# A nanobody workshop on the enzyme YgiN: P33, K57, F98 and their neighbours

The target is quinol monooxygenase YgiN from Negativicutes, and the binder is a nanobody of 117 residues.

Target sequence: MNGIALEQKDKGVGKVVYMHRYEVIPEKLAKYQKLATQEARRAVNEDDGVLGMFVTAEHDAPNVIHTMEIYRDREAFEKYQASEACQTYMMEVMPMFSMTHMVENMPGNIVLSDKGIHKRLVTKD

Starting nanobody: DVQLVESGGGVVQPGGSLRLSCVASGYTFSDDPVGWYRQAPGKEREKVAHILGKWFKYYADSAKGRFTISRDESKNTVYLQMNSLRPEDTAAYYCRAFDSRTRADYWGQGTLVTVSS

Modelled complex:
């Protein structure tokens, strides 16, 4: 047996993580990145229950995108997903996803640690 | 074993309607990504509609306003309601799903839709 056990205070209380993998049509990657950056920044800054949104590309295949979305709880996740902002954003970016591979969703993970990166990082235009 | 089985295709006159069904066995759709694709003779397969999670539906421009994708969790079924059908909608229609648990990508065998007078 691994000997790994979750601490009692982690019993379904706390932050939740949703992860996705999808492929963007290469010719649309620059536009996708601009839209994804705008929405990720807006959501984290403006939507109370959205704690983090990380949009990454595979090093050797930059059109293969992995995202990590961190929410205060499941209620916050569902509220963001239903929001007009999220719906508008998704309607714009979903046509950019490749037809050759489906979107992969890996929802429902529990955050074990949230140290390391702070929200104060500011990128110069 | 996992199977996606499409049904509801057939011959219909222009302006008519059909409802396609995709029933999964050995696998439960839940909120997994599901799409409808079509392939006309001599053409490449193309996306028609997708449903992602509970909230997001996407339609190709050729389908917007005429087609509706939906899922019925109680029947483990995804539908494509096709209205105002045109001859250019004639194709084999395929269901595709991503199984988030096993990370498998499943295709159905297709159902034929013919729109002609």

Nothing here was tested at the bench: the structures and the effects of every change are computed by a structure prediction model, not measured.

Both chains are numbered sequentially from their first residue, so nanobody positions may differ from standard antibody numbering.

The site on the target has two parts. One is a helical stretch from R74 to P95, which mixes polar residues such as Q81 and Q87 with greasy ones such as M90 and M94. The other is a run from S98 to P107, part loop and part strand, where M102, V103 and M106 lie close to the acidic E104.

In the starting model, CDR2 of the nanobody covers the helices. L52 rests on the target's M94 and V103, W55 on Q81 and A82, F56 on a pocket around M90, and Y58 on P95. CDR3 faces the second part: R96 and F98 both meet M102, while R103 forms a salt bridge with E104. P33 in CDR1 touches V103 and N105.

Each mutant below carries one change and is compared with the parent, the best design so far. Try to guess each answer before reading it.

## K57->T in CDR2

Q: Position 57 is near the end of CDR2. What happens when its long, positively charged lysine becomes a short, polar threonine?

A: The mutant underperforms in silico by a wide margin, so the parent stays as it is. In the parent, K57 only grazes the target's M94. With T57, the model no longer settles on a docking it trusts. So slight a contact doesn't account for so large a drop, and the reason stays open.

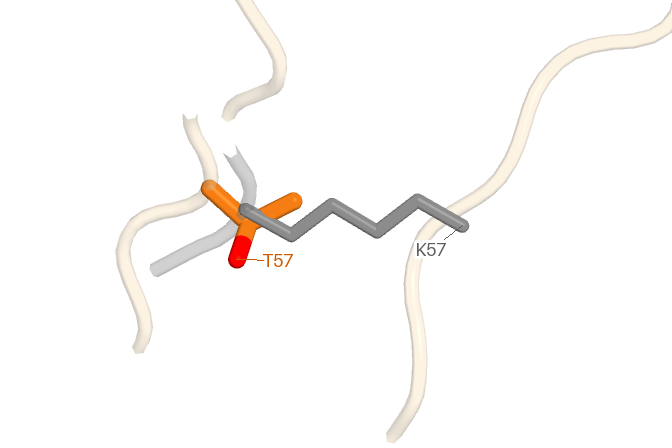
Close-up of K57->T, with the old side chain in gray and the new one in orange; target residues would be blue, but none is close enough to be drawn. In every panel, a dashed line is a polar contact in that particular model; only those that persist from model to model count as bonds in the text.

## P33->E in CDR1

Q: Position 33 is in CDR1. What if its compact, uncharged proline becomes a glutamate, which is longer and negatively charged?

A: Predicted affinity rises, and the E33 mutant becomes the new parent. P33 rested on the target's V103 and N105. The side chain of E33 instead hydrogen-bonds to the backbone of V103 and lies against M102. Nearby, D31 of the nanobody now forms a salt bridge with the target's R74 and a hydrogen bond from its own backbone to N105, and W55 reaches F77. A likely reason is that glutamate offers a polar group that proline lacks, though the gains at D31 and W55 may matter as much.

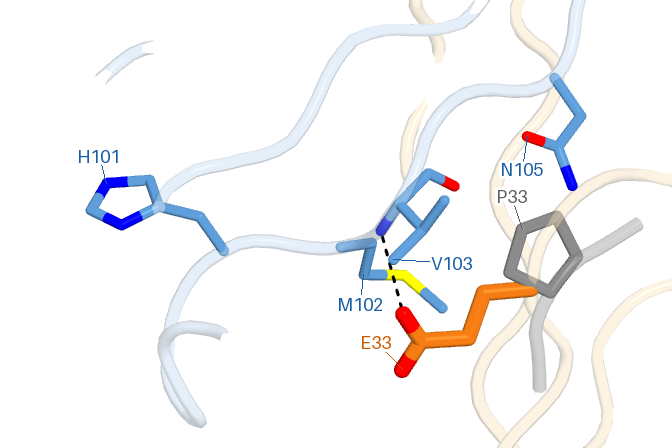
Close-up of P33->E, with the target's H101, M102, V103 and N105.

## F56->K in CDR2

Q: Position 56 is in the middle of CDR2. Can a flexible, charged lysine replace its aromatic phenylalanine?

A: This mutant falls far behind in silico, and the E33 parent is kept. F56 packs against five target residues: Q81, C86, Q87, M90 and M94. With K56, the model finds no placement it is confident in. The probable cause is that lysine brings a charge and no ring to a surface that includes two methionines and a cysteine.

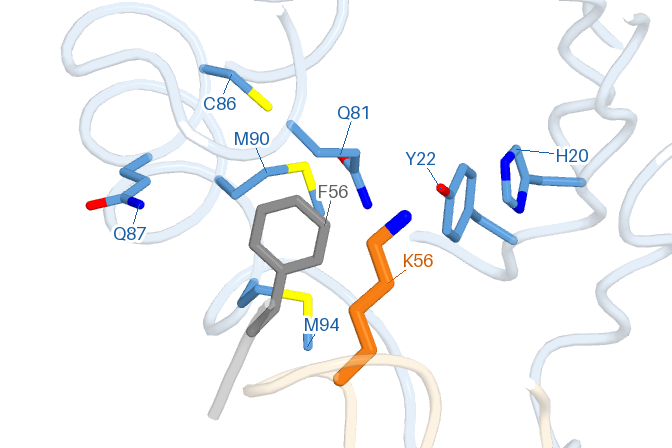
Close-up of F56->K, with target residues including Q81, C86, Q87, M90 and M94.

## F98->G in CDR3

Q: Position 98 is in CDR3. What does the design lose if phenylalanine is cut back to glycine, which has no side chain?

A: Predicted affinity falls, and the parent is unchanged. F98 lies against the target's M102 and E104, whereas G98 just brushes M102. Contacts elsewhere go too: L52 lets go of M94, and W55 lets go of F77. Losing the bulk of the ring probably leaves this part of the interface poorly filled.

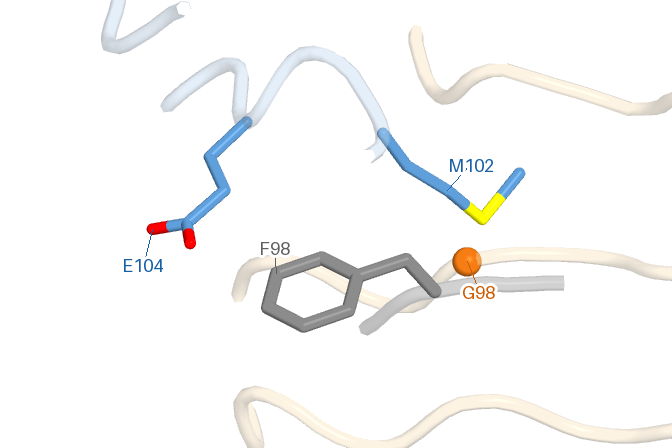
Close-up of F98->G, with the target's M102 and E104.

## Y58->V in CDR2

Q: Position 58 closes the CDR2 contact patch. Would a small, greasy valine do the work of its tyrosine?

A: It underperforms the parent in silico, so Y58 stays. The tyrosine rests on the target's P95, while V58 meets M94 instead. S100 of the nanobody gains a contact with N105, but W55 loses its packing on F77 and E78 as well as the hydrogen bond from its backbone to Q87. Valine is smaller and has no ring, which may be why it can't hold this patch together.

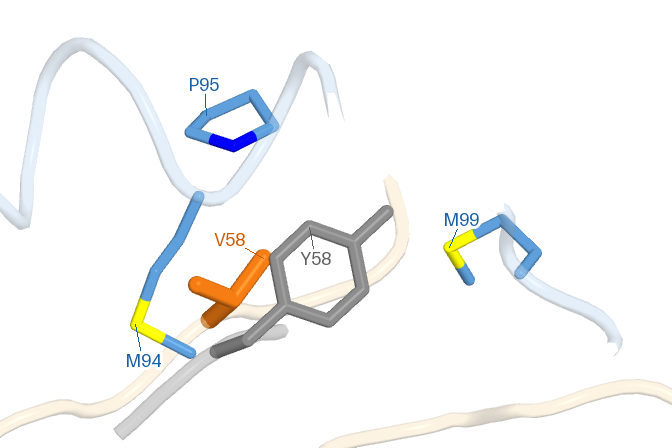
Close-up of Y58->V, with the target's M94, P95 and M99.

## D105->L in CDR3

Q: Position 105 is at the far end of CDR3. What if its negatively charged aspartate becomes a greasy leucine?

A: The mutant ranks far below the parent in silico and isn't carried forward. D105 touches the target's M102 only lightly, and with L105 the model yields no docking it can stand behind. A greasy residue near a methionine might have looked promising, and the recorded contact is too small to explain the collapse.

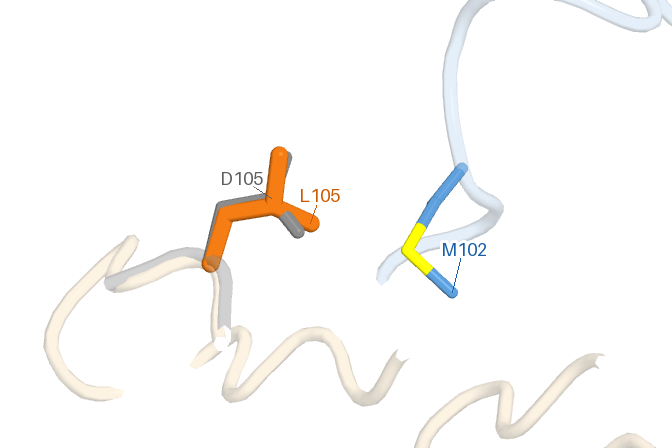
Close-up of D105->L, with the mutant laid onto the earlier design's pose and the target's M102 shown.

## L52->E in CDR2

Q: Position 52 is in CDR2. How does the design take a switch from greasy leucine to negatively charged glutamate?

A: Badly: predicted affinity falls by a wide margin, and the parent keeps its leucine. L52 packs against the target's M94 and V103, both greasy. Once E52 is in place, the predicted complex loses its confident pose. The simplest inference is that a charged side chain is a poor partner for these two residues.

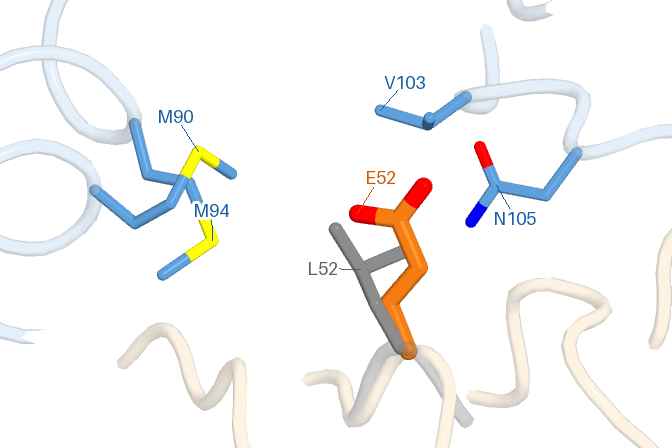
Close-up of L52->E, with the mutant laid onto the earlier design's pose and the target's M90, M94, V103 and N105 shown.

## D32->E in CDR1

Q: Position 32 is in CDR1. Does it matter if aspartate becomes glutamate, which has the same charge on a slightly longer side chain?

A: It does, since the mutant underperforms in silico and the parent remains. Both D32 and E32 make only marginal contact with the target's N105. Around them, S100 and R103 of the nanobody gain packing on M106, and R103 is no longer close to the like-charged R21 of the target. Against that, W55 loses F77. On balance these contacts don't explain the weaker result.

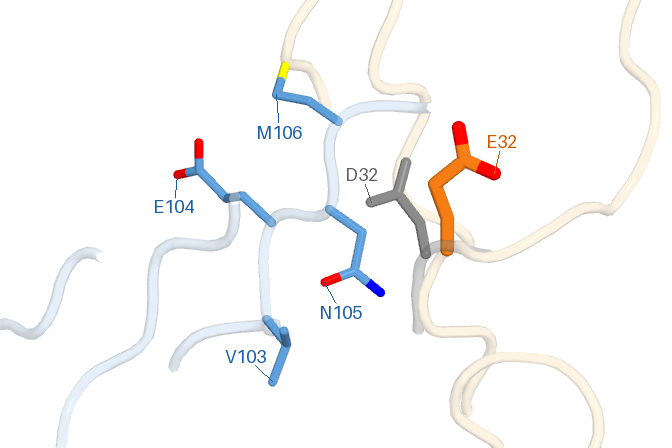
Close-up of D32->E, with the target's V103, E104, N105 and M106.

## D31->G in CDR1

Q: Position 31 is also in CDR1. What if its charged aspartate becomes glycine?

A: Predicted affinity falls, and D31 is retained. The aspartate's salt bridge with the target's R74 disappears. The hydrogen bond to N105 survives, as expected for a bond made by the nanobody's backbone. W55 also gives up its packing on F77 and E78 and its backbone hydrogen bond to Q87. Losing the negative charge opposite R74 is a plausible cause, with the changes at W55 perhaps adding to it.

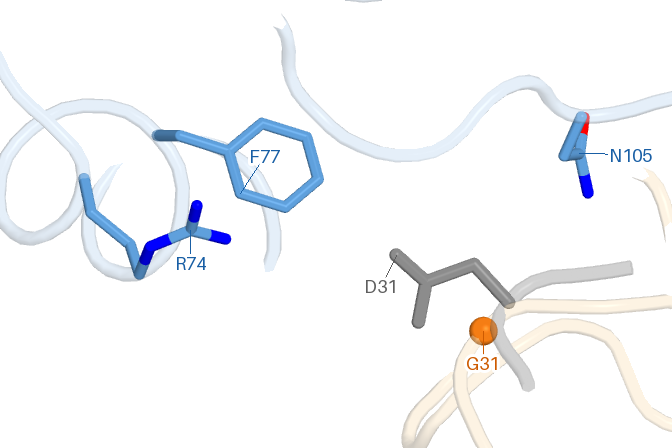
Close-up of D31->G, with the target's R74, F77 and N105.

## F98->L in CDR3

Q: Back at position 98, leucine is greasy like phenylalanine but has no ring. Is greasiness enough?

A: Apparently not, because this mutant falls far short of the parent in silico. F98 packs on the target's M102 and E104, and L98 leaves the model without a pose it trusts. The drop is larger than the one seen with glycine, so lost bulk can't be the whole story. The aromatic ring itself seems to matter.

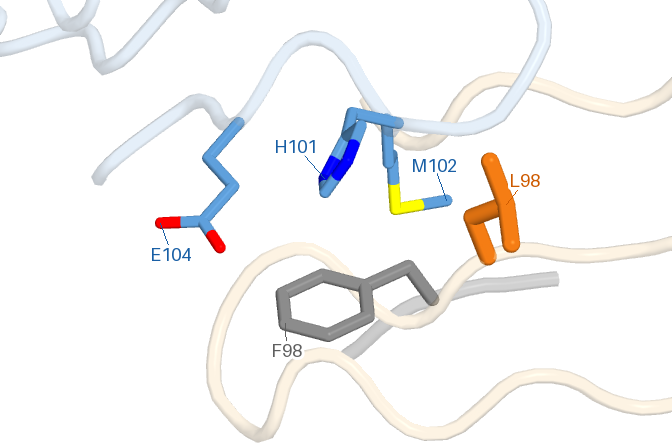
Close-up of F98->L, with the target's H101, M102 and E104.

## F98->E in CDR3

Q: What if the same phenylalanine becomes a negatively charged glutamate?

A: Predicted affinity drops steeply, and the parent holds its place. The ring's packing on the target's M102 and E104 is given up, and no reliable docking replaces it. Glutamate has no ring and carries the same charge as E104, so it would be expected to suit this spot poorly.

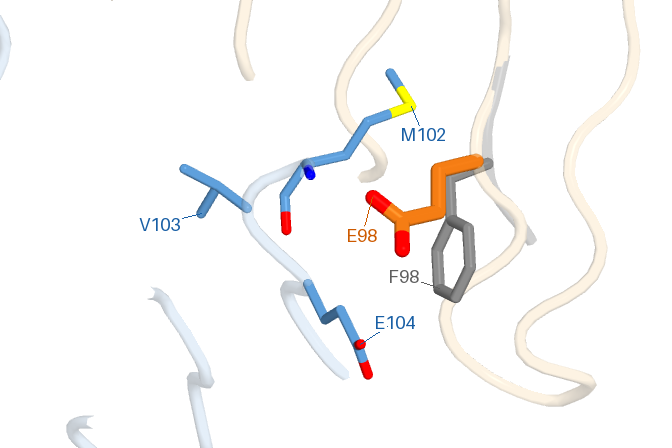
Close-up of F98->E, with the mutant laid onto the earlier design's pose and the target's M102, V103 and E104 shown.

## S100->T in CDR3

Q: Position 100 is in the middle of CDR3. What does one extra methyl group do when serine becomes threonine?

A: The mutant underperforms the parent in silico, so the serine stays. S100 lightly touches the target's E104, N105 and M106. T100 looks better on paper, since it packs on E104 and its side chain hydrogen-bonds to the backbone of N105. The contacts therefore don't explain the result, and a gained hydrogen bond is no guarantee of a better ranking.

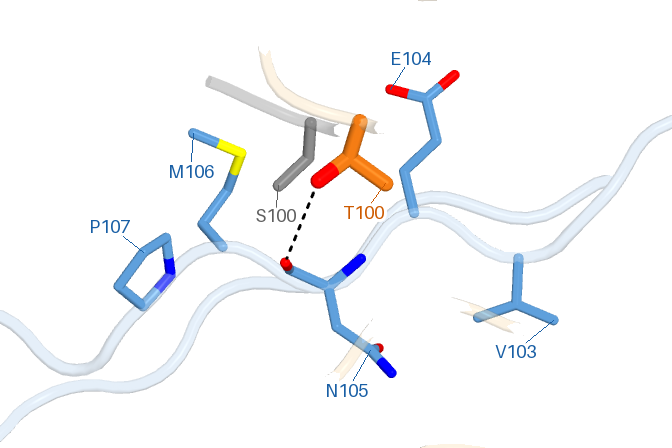
Close-up of S100->T, with target residues including E104, N105 and M106.

## F56->H in CDR2

Q: Position 56 returns, this time with histidine, which is aromatic like phenylalanine but also polar. How does it compare?

A: It outperforms the parent by a wide margin in silico, and H56 joins E33 in the new parent. H56 still packs on the target's Q81, C86, M90 and M94, giving up only Q87, and it adds a hydrogen bond to Q81. Histidine probably suits this mixed surface because it keeps a ring for the methionines and offers a polar group to the glutamine. Lysine at this position had no ring to offer.

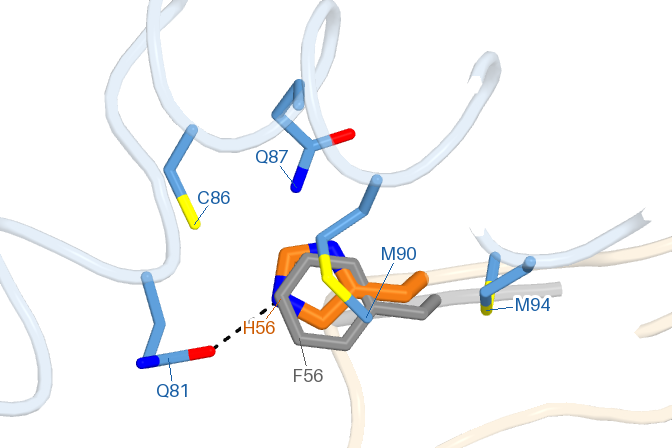
Close-up of F56->H, with the target's Q81, C86, Q87, M90 and M94.

## Y58->F in CDR2

Q: Phenylalanine is tyrosine without the hydroxyl group. Does position 58 need that hydroxyl?

A: The mutant comes out level with the parent in silico, so it isn't adopted. Y58 now packs on the target's P95 and M99. F58 keeps both and adds M94, which H50 of the nanobody also reaches. The ring appears to do most of the work here, with the hydroxyl adding little.

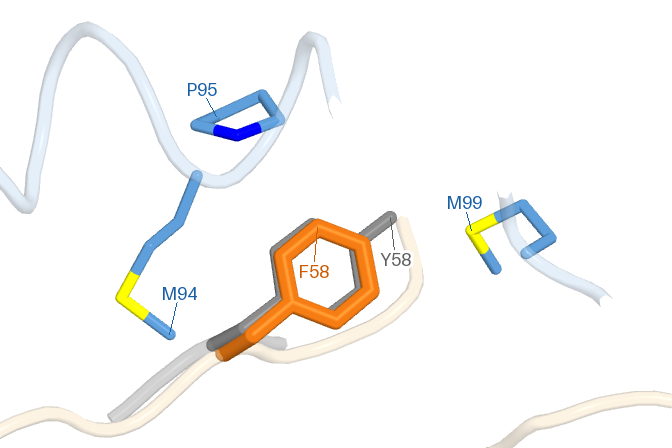
Close-up of Y58->F, with the target's M94, P95 and M99.

## F98->E in the H56 parent

Q: The parent now carries H56. Does F98->E fare any differently in this setting?

A: It still underperforms in silico, though by less than before, and F98 remains. This time the model does produce a pose, and it places E98 near the target's E104, which has the same charge. The packing on M102 and E104 is gone. Repulsion between the two glutamates, together with the missing ring, is the likely reason.

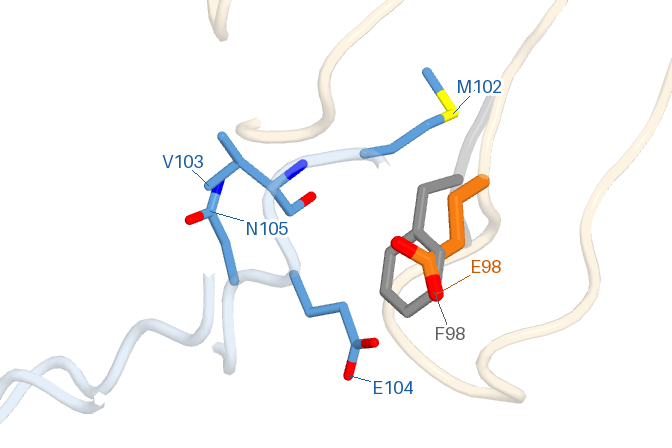
Close-up of F98->E in the H56 parent, with the target's M102, V103, E104 and N105.

## D105->R in CDR3

Q: Position 105 had a greasy replacement earlier. What if the aspartate becomes arginine, reversing its charge?

A: Predicted affinity rises, and R105 enters the parent beside E33 and H56. D105 packed on the target's M102, while R105 forms a salt bridge with E104. There is a cost, as R96 loses its hydrogen bond to the backbone of T100. Placing a positive charge by the acidic E104 probably outweighs that loss, and leucine could not have supplied it.

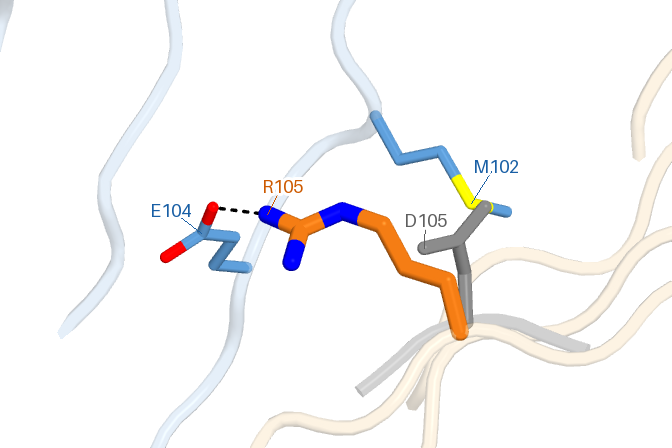
Close-up of D105->R, with the target's M102 and E104.

## Y58->F in the R105 parent

Q: With R105 in place, is the tyrosine hydroxyl at position 58 worth any more than it was?

A: No clear difference appears, as the mutant ranks about equal to the parent, which keeps Y58. Tyrosine and phenylalanine both pack on the target's M94, P95 and M99, and H50 again gains M94 in the mutant. Since the ring is common to both, it is probably what counts.

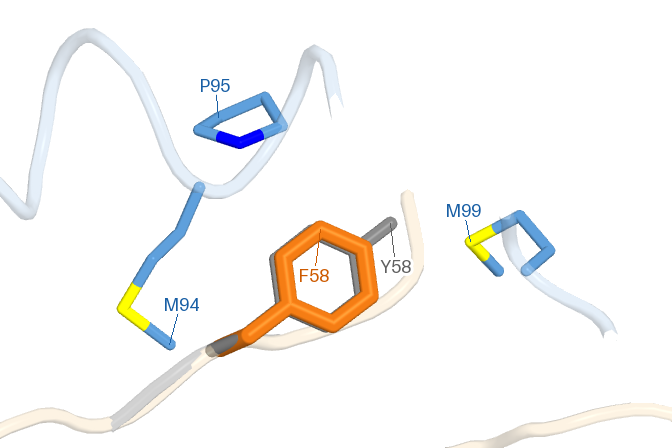
Close-up of Y58->F in the R105 parent, with the target's M94, P95 and M99.

## The final design: P33->E / F56->H / D105->R

The best design overall carries three changes, and it outperforms the starting nanobody by a wide margin in silico. The model is confident of its interface.

Final nanobody: DVQLVESGGGVVQPGGSLRLSCVASGYTFSDDEVGWYRQAPGKEREKVAHILGKWHKYYADSAKGRFTISRDESKNTVYLQMNSLRPEDTAAYYCRAFDSRTRARYWGQGTLVTVSS

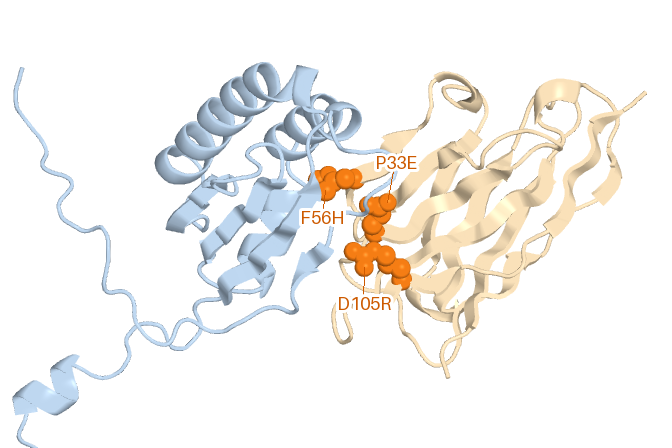
The whole final complex, with the target in pale blue, the nanobody in pale orange, and the side chains that differ from the start as orange spheres.

## What this target wants from a binder

On the helical side, the predictions favor aromatic side chains in CDR2. Position 56 does best with a ring that is also polar, as histidine can pack near M90 and M94 while bonding to Q81; lysine fails there. Position 58 wants a ring, and tyrosine and phenylalanine serve about equally, while valine is weaker. W55 was never changed, but it spans F77, E78, Q81 and A82 in the final model, and several weaker mutants lose part of that contact. Position 52 faces V103, and the leucine there should not give way to glutamate.

Around E104, the predictions favor positive charge. R103 and R105 both form salt bridges with it in the final design, though R103 was never tested by a change. Position 98 needs phenylalanine's ring to cover M102 and E104: glycine, leucine and glutamate all do worse, and glutamate also sets like charge against like.

In CDR1, acidic residues are favored at 31, opposite R74, and at 33, where glutamate bonds to the backbone of V103. The benefit at 33 came with new contacts at D31 and W55, so its own share is uncertain.

Some cautions have no clear explanation. K57, D32 and S100 touch the target only lightly in the parents tested, yet the single replacement tried at each lowers the ranking. The predictions favor leaving them alone, and they also show that counting contacts is not enough to foresee an outcome.